# Mutating a minibinder against SAP18

The target was the histone deacetylase complex subunit SAP18 from Schistocerca.

Target sequence: MATSCTELCDSWSSSDGQQQTRVDREKTCPMLIRVFPSEGRHHSLAYYQDGQTPVSELHLYSWMDATLDELSKCVARLMPDVASEGTHLVFARVFPDKRPECEPGSYAMKEVGVVCCGVAGLDDGKTLAQAKFCPGDFLDVAVLPGRRPRYSY

Starting binder sequence: GKLTLSEQRILLMETLGGNVSLGPAEFQRKAEENWDPMIEFLREQAEAEFGKPLEEVTEAEFRKIARRVRREFFNLQ

Structure prediction before any mutation:
């Protein structure tokens, strides 16, 4: 049964700012979040056209009340060689573009926050619900390594 | 060390979903359909083998019984 992503987003949005955003994680199966990491920058939207997605894909499992900090730890666990301390993970929401000038099946991308692995930041506490993520949306994650001193020979 | 309840659920799904033959959407649906039985199975396994409630098992113990969930609910379709 296909449920509109917009319908689920609208439900979360209308209740999000009051008292209806809490998830009973004890009783709720985590949802699949398809995450597409890319070194240095986000994928271009061409990667998401015509039912396609980028080749490098992570499967995260979490809930709508997950914070970007929590999600960054999942990314780090799945990519330990890339998401080391000091690395910036730039999260962007990839969602259907419903503007009338866009072709059906087009996607849009909007950055929702940045987490620096191992370092506290302003976006750490931002939830998927606050980012207006809908189940079925994608996360595109730009991976920016921390700066390193140039002490090579 | 001990996992929080959230960490256990996340680790369970990562363990089950890593190399299964199902596509990710089909895996998710099957996990959702069997969620309560899977958690009950884990609780039973933790008590039977380690004499502990599920909340007290170590990460290593949890990984061991999580592999049994994969065999019990996903291995043979």
């Amino acid at each position: 049964m296909a449920t509109s992503c917009t319908e689920l987003c609208d439900s979360w949005s209308s209740s999000d700012g009051q008292q209806q955003t809490r998830v009973d994680r004890e009783k709720t199966c985590p949802m699949l979040i398809r995450v597409f990491p890319s070194e240095g920058r986000h994928h271009s939207l061409a990667y998401y056209q015509d039912g396609q997605t980028p080749v490098s894909e992570l499967h995260l499992y979490s809930w709508m009340d997950a914070t970007l900090d929590e999600l960054s730890k999942c990314v780090a666990r799945l990519m330990p060689d890339v998401a080391s301390e000091g690395t910036h993970l730039v999260f962007a929401r990839v969602f259907p573009d419903k503007r009338p000038e866009c072709e059906p099946g087009s996607y849009a991308m909007k950055e929702v926050g940045v987490v620096c692995c191992g370092v506290a930041g302003l976006d750490d506490g931002k939830t998927l619900a606050q980012a207006k993520f809908c189940p079925g949306d994608f996360l595109d994650v730009a991976v920016l390594p921390g700066r390193r001193p140039r002490y090579s020979y | 060390g001990k996992l929080t309840l959230s960490e256990q659920r996340i680790l369970l799904m990562e363990t089950l979903g890593g190399n299964v033959s199902l596509g990710p959407a089909e895996f998710q649906r099957k996990a959702e359909e069997n969620w309560d039985p899977m958690i009950e199975f884990l609780r039973e396994q933790a008590e039977a083998e380690f004499g502990k409630p599920l909340e007290e098992v170590t990460e290593a113990e949890f990984r061991k019984i999580a592999r049994r969930v994969r065999r019990e609910f996903f291995n043979l379709q």

All structures and outcomes described here were predicted by computation, and none was measured.

## Trial 1

Binder proline 24 was mutated to lysine and alanine 31 to tryptophan, both in helix 2. Pro24 had packed against target His59, and Ala31 had grazed target Cys29. Predicted binding was far worse than that of the parent, the best design so far, here the starting binder. Trp31 reached target Cys29 and Pro30, but Lys24 found no steady partner, and binder Phe27 lost target Tyr61. Losing the rigid proline or adding the bulky ring may have unseated the helix.

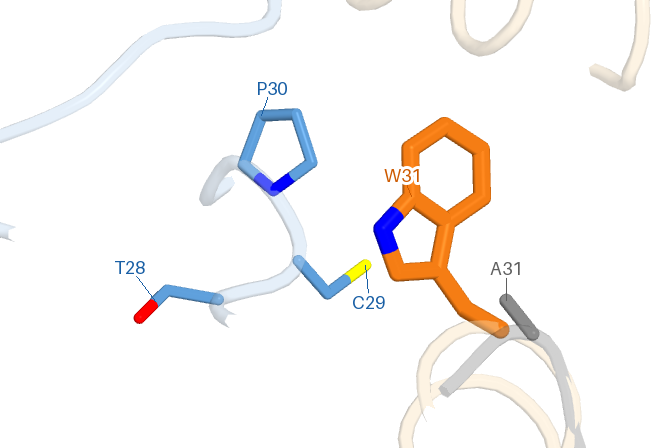
Alanine 31 to tryptophan near target Thr28, Cys29 and Pro30, with the old binder overlaid on the new pose (old side chain gray, new orange, target blue). Here and below, any dashes link polar atoms that lie close in one sampled model; some don't hold up in repeat predictions, and the text doesn't count them.

## Trial 2

Tryptophan 35, which lay on the target loop at Thr28, Cys29 and Pro30, was mutated to phenylalanine, and the noncontacting loop residue asparagine 75 to glycine. Modelled binding strength seemed higher than the parent's, and both mutations were carried forward. Phe35 kept the loop contacts and added target Lys27, while Gly75 made no steady contact. The smaller ring may have fitted better, although it was not tested alone.

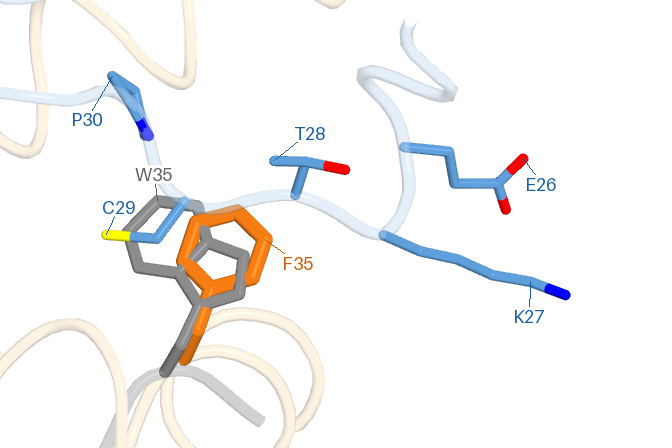
Tryptophan 35 to phenylalanine beside target Glu26 through Pro30.

## Trial 3

Glutamate 14 in helix 1, salt-bridged to target Arg77, was mutated to aspartate, and glutamate 32, resting on target Cys29, to glutamine. The pair appeared neutral in the prediction, and the parent was retained. The shorter Asp14 only brushed target His59, Tyr61 and Arg77, while Gln32 still touched Cys29. The salt bridge seemed dispensable, though a new one between binder Arg43 and target Glu26 may have compensated.

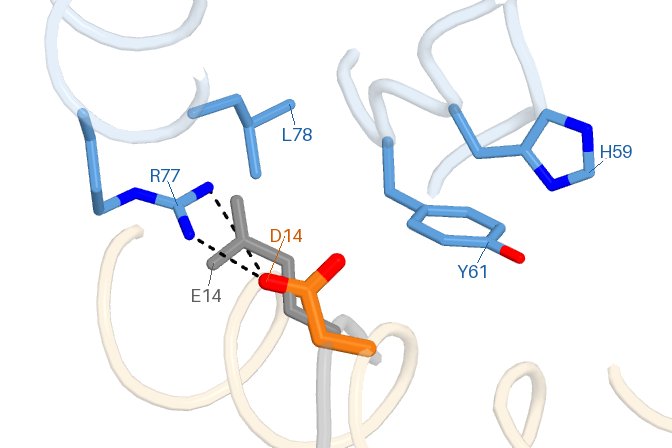
Glutamate 14 to aspartate near target His59, Tyr61, Arg77 and Leu78.

## Trial 4

Isoleucine 10 was mutated to glutamate and glutamine 28 to leucine. Ile10 had packed against target Trp63 and Cys74; Gln28 had touched target Met31 and hydrogen-bonded to the backbone of target Pro30 and Leu32. Predicted affinity fell sharply, and the variant was discarded. The model could not place it reliably, so its contacts were unknown. A charge against the tryptophan, the loss of hydrogen bonds, or both could have been responsible.

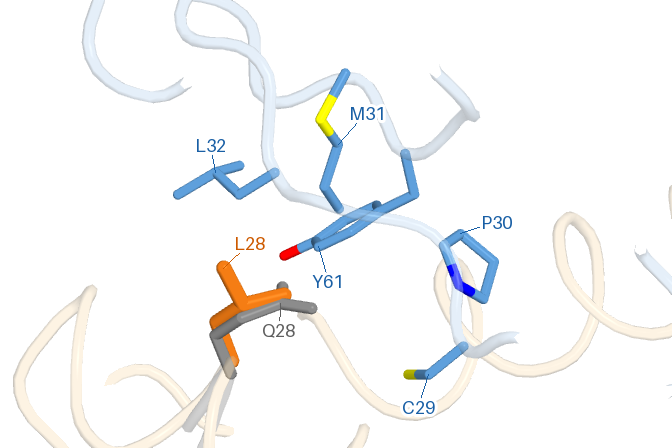
Glutamine 28 to leucine, overlaid on the earlier design's pose, near target Cys29 through Leu32 and Tyr61.

## Trial 5

Glutamate 14, the partner of target Arg77, was mutated to glutamine, and phenylalanine 35, lying along target Lys27 through Pro30, to tyrosine. Computed binding moved neither up nor down, so the parent stood. Gln14 packed against target Tyr61. Tyr35 kept the ring's contacts and hydrogen-bonded to the backbone of target Arg25 and Thr28. Such bonds replace bonds to water, which may explain the lack of net gain.

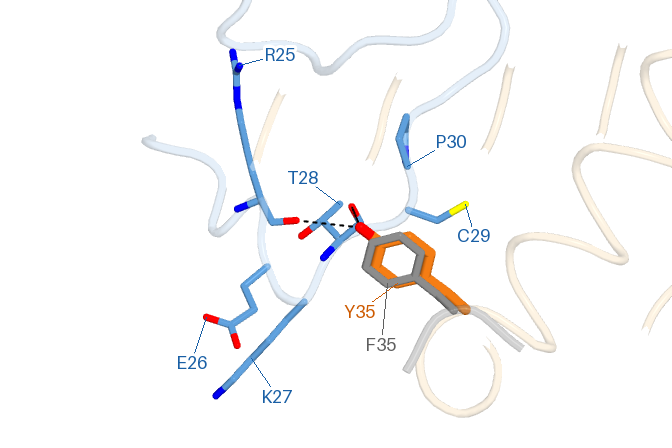
Phenylalanine 35 to tyrosine beside target Arg25 through Pro30.

## Trial 6

Leucine 5, which touched target Arg25 and Glu26, was mutated to valine, and glutamine 28, bonded to the target backbone, to glutamate. Predicted binding was on par with the parent's, and neither mutation was kept. Val5 touched only Glu26. Glu28 lost the hydrogen bond to target Pro30, whose carbonyl needs a donor, but kept that to target Leu32 and packed on target Met31 and Leu32, which apparently sufficed.

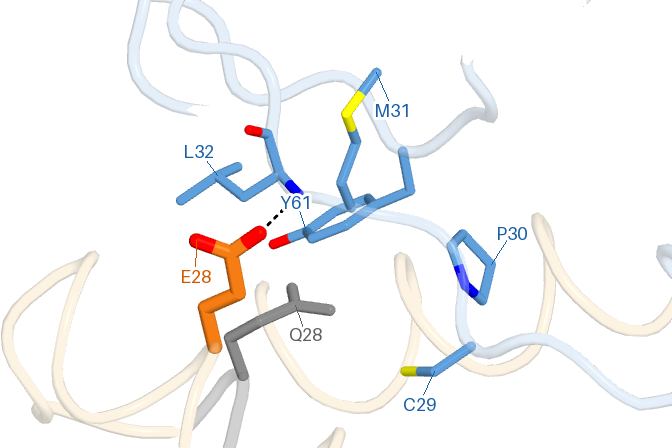
Glutamine 28 to glutamate near target Cys29 through Leu32 and Tyr61.

## Trial 7

Glutamine 28, on the target strand at Met31 and Leu32, and alanine 31, at the edge of target Cys29, were both mutated to methionine. Modelled binding strength seemed level with that of the parent, which remained. Binder Met28 packed against target Met31, Leu32 and Tyr61, perhaps offsetting its lost hydrogen bonds. Binder Met31, despite its length, still only grazed Cys29.

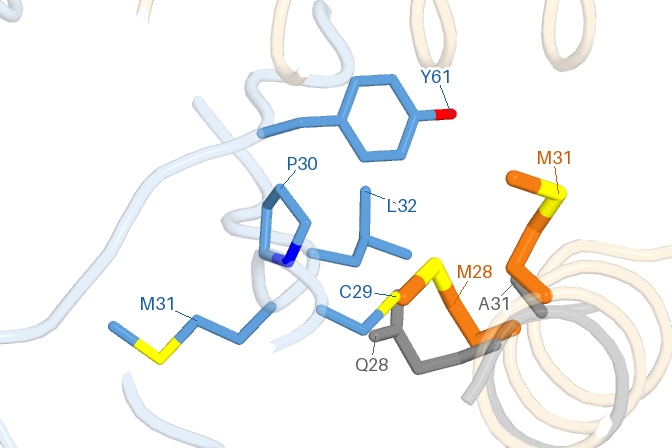
Glutamine 28 and alanine 31 to methionine near target Cys29 through Leu32 and Tyr61.

## Trial 8

Glycine 17 was mutated to alanine and alanine 31 to serine; they had lightly touched target Tyr61 and Cys29, respectively. The prediction showed no clear effect, and the parent was retained. Ala17 packed its methyl group against Tyr61, and Ser31 stayed marginal. The added contact was probably too small to matter.

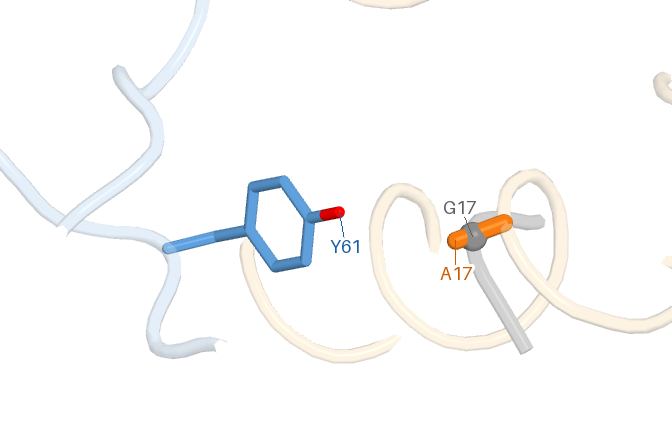
Glycine 17 to alanine beside target Tyr61.

## Trial 9

Arginine 9 was mutated to glutamine and glutamine 28 to asparagine. Arg9 had hydrogen-bonded to the backbone of target Arg25 and Glu26 and packed on target Pro30 and Trp63; Gln28 had bonded to target Pro30 and Leu32. Predicted affinity decreased, and the variant was dropped. Gln9 kept the packing but bonded to target Arg25 and Thr28. Asn28 held Leu32 yet lost target Pro30 and Met31, so it may have been too short.

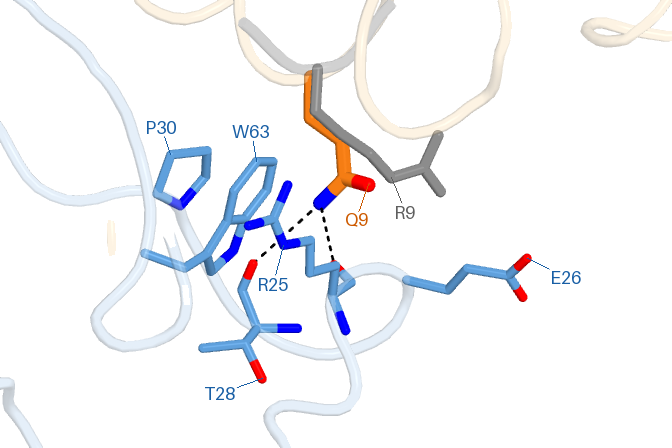
Arginine 9 to glutamine among target Arg25, Glu26, Thr28, Pro30 and Trp63.

## Trial 10

Leucine 5 was mutated to valine and arginine 9 to asparagine; both had contacted target Arg25 and Glu26 from helix 1. Computed binding moved upward, and this variant became the parent. Val5 touched only Glu26, while Asn9 preserved the arginine's backbone hydrogen bonds and packing. Binder Glu14 gained target Tyr61, and binder Pro24 gained target Arg34. A compact amide may have made the same bonds with less loss of flexibility, although its effect was not separated from the valine's.

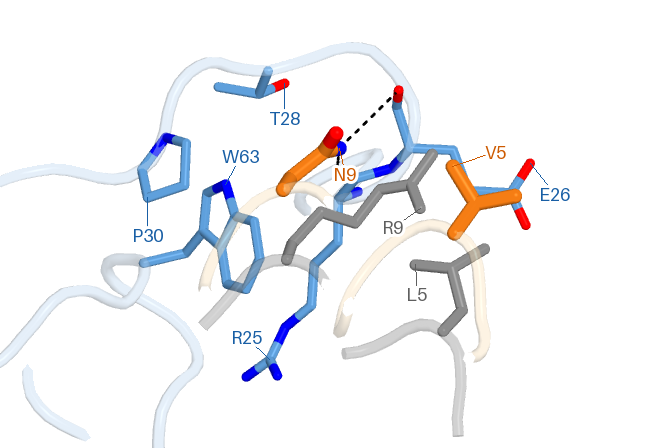
Arginine 9 to asparagine and leucine 5 to valine near target Arg25, Glu26, Thr28, Pro30 and Trp63.

## Trial 11

Glycine 17, barely reaching target Tyr61, was mutated to alanine, and glutamate 32, against target Cys29, to asparagine. Predicted binding was worse than that of the parent, which was kept. Both new residues packed on those same partners, but binder Asn9 lost its bond to target Glu26 and binder Glu14 lost Tyr61. Helix 1 may have shifted, though the local contacts did not explain why.

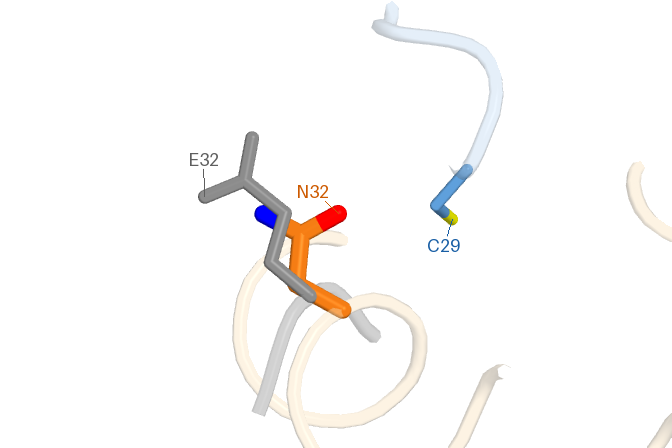
Glutamate 32 to asparagine beside target Cys29.

## Trial 12

Isoleucine 10, packed on target Trp63, was mutated to glutamine, and glutamine 28, bonded to target Pro30 and Leu32, to methionine. Modelled binding strength seemed lower, and the parent stayed. Gln10 left Trp63 and hydrogen-bonded to the backbone of target His59 and Tyr61. Met28 packed as in trial 7, where it had been tolerated, so the lost hydrophobic contact at position 10 was the likelier cause.

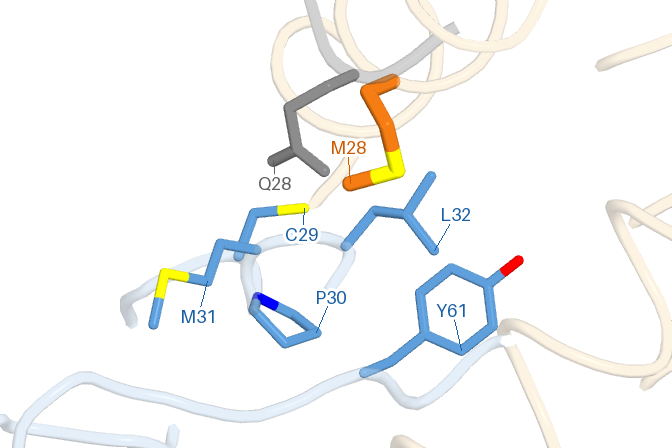
Glutamine 28 to methionine near target Cys29 through Leu32 and Tyr61.

## Trial 13

Valine 20, a loop residue with no steady target contact, was mutated to threonine, and alanine 31, grazing target Cys29, to serine. The mutations appeared neutral for predicted binding and were not kept. Neither hydroxyl found a target partner, consistent with both positions lying outside the core interface.

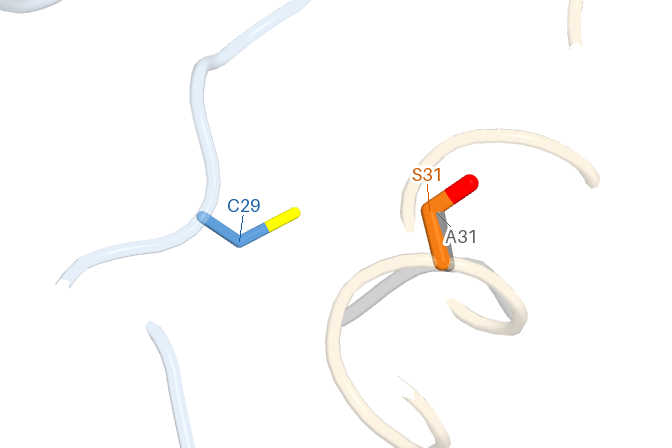
Alanine 31 to serine beside target Cys29.

## Trial 14

Asparagine 9, bonded to the backbone of target Arg25 and Glu26, was mutated to tyrosine, and glutamate 32, on target Cys29, to asparagine. Predicted affinity matched that of the parent, which was retained. Tyr9 kept the Glu26 bond and packed on target Glu26, Pro30 and Trp63, perhaps making up for the lost Arg25 bond. Asn32 only brushed Cys29, suggesting that it was not sufficient to explain trial 11.

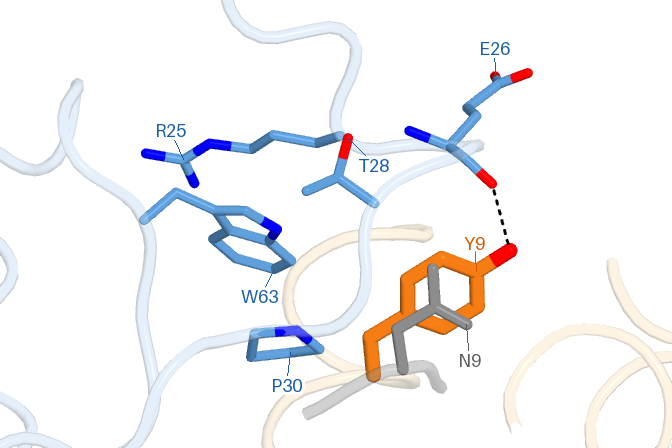
Asparagine 9 to tyrosine among target Arg25, Glu26, Thr28, Pro30 and Trp63.

## Trial 15

Proline 24, against target Arg34, was mutated to tryptophan, and phenylalanine 35, covering target Thr28 through Pro30, to methionine. Computed binding moved steeply downward, and the variant was discarded. Trp24 touched target Leu32, Arg34 and His59, but Met35 held only target Cys29. A flexible chain probably covered the loop less well than a flat ring, though replacing the proline may also have been costly.

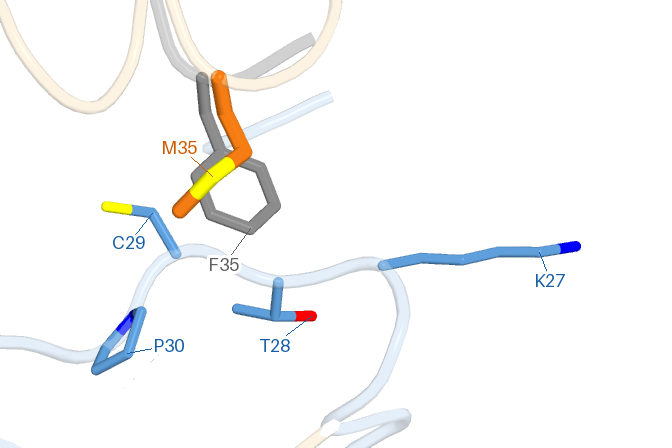
Phenylalanine 35 to methionine beside target Lys27 through Pro30.

## Trial 16

Glutamate 44 in helix 2 was mutated to arginine and the loop residue leucine 76 to valine; neither had steadily touched the target. Predicted binding was on par with the parent's, so the parent remained. The new residues also stayed clear of the target, which probably explained why even a charge reversal went unnoticed.

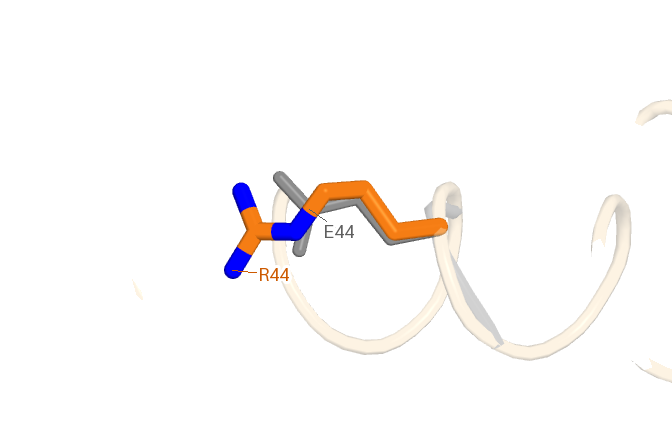
Glutamate 44 to arginine, with the old binder overlaid on the new pose and no target residue near enough to draw.

## Trial 17

Glutamine 28, bonded to the target backbone, was mutated to methionine, and phenylalanine 35, on target Thr28 through Pro30, to isoleucine. Modelled binding strength seemed far lower, and the parent was kept. Met28 packed as before, but Ile35 scarcely reached target Cys29 and Pro30, and binder Asn9 lost its bonds to the target loop. Since Met28 had once been tolerated, the missing aromatic ring was the main suspect.

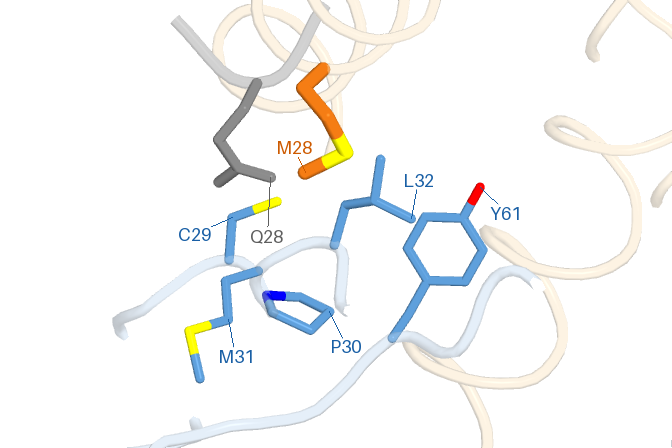
Glutamine 28 to methionine near target Cys29 through Leu32 and Tyr61.

## Trial 18

Isoleucine 10, on target Trp63, was mutated to asparagine, and methionine 13, on target Cys29, Pro30 and Tyr61, to isoleucine. The pair appeared to compromise predicted binding severely and was rejected. Ile13 kept the methionine's partners, but Asn10 only skimmed Trp63 and its neighbors, and binder Ser6 also lost Trp63. A polar residue at position 10 again seemed unfavorable, although the branched Ile13 could have contributed.

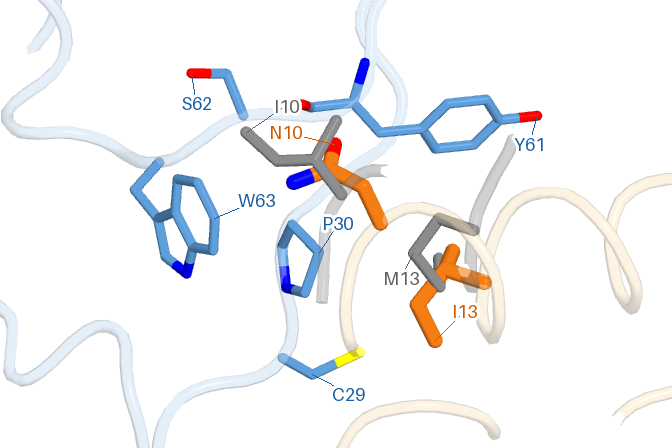
Methionine 13 to isoleucine and isoleucine 10 to asparagine near target Cys29, Pro30 and Tyr61 through Trp63.

## The final design

The best design was that of trial 10, carrying Val5, Asn9, Phe35 and Gly75. It was predicted to bind better than the starting binder, with a confidently modelled interface.

Final sequence: GKLTVSEQNILLMETLGGNVSLGPAEFQRKAEENFDPMIEFLREQAEAEFGKPLEEVTEAEFRKIARRVRREFFGLQ

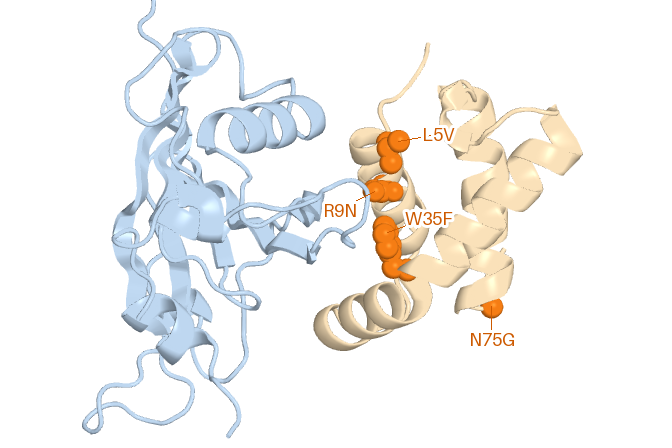
The final complex, with the target pale blue, the binder pale orange and the mutated side chains as orange spheres.

## What the target wants

The predictions favored a binder that gripped the target's Arg25 to Pro30 loop, the adjoining strand, and Tyr61 and Trp63. Because mutations came in pairs, each preference was an inference.

Binder position 35 called for an aromatic ring over the loop, with phenylalanine and tyrosine comparable. Position 10 favored hydrophobic isoleucine against target Trp63, with binder Met13 and Phe27 packing on target Tyr61. Position 9 suited a residue that hydrogen-bonded to the loop backbone, such as asparagine or tyrosine, though the glutamine variant fared worse. Position 28 favored a side chain long enough to pack on target Met31: glutamine, glutamate or methionine. Binder Glu14's salt bridge was optional.

The predictions argued against polar or charged residues at position 10, aliphatic chains at 35, and replacing Pro24. Variants with leucine or asparagine at 28, tryptophan at 31 or isoleucine at 13 also fared poorly, though their companion mutations may have been responsible.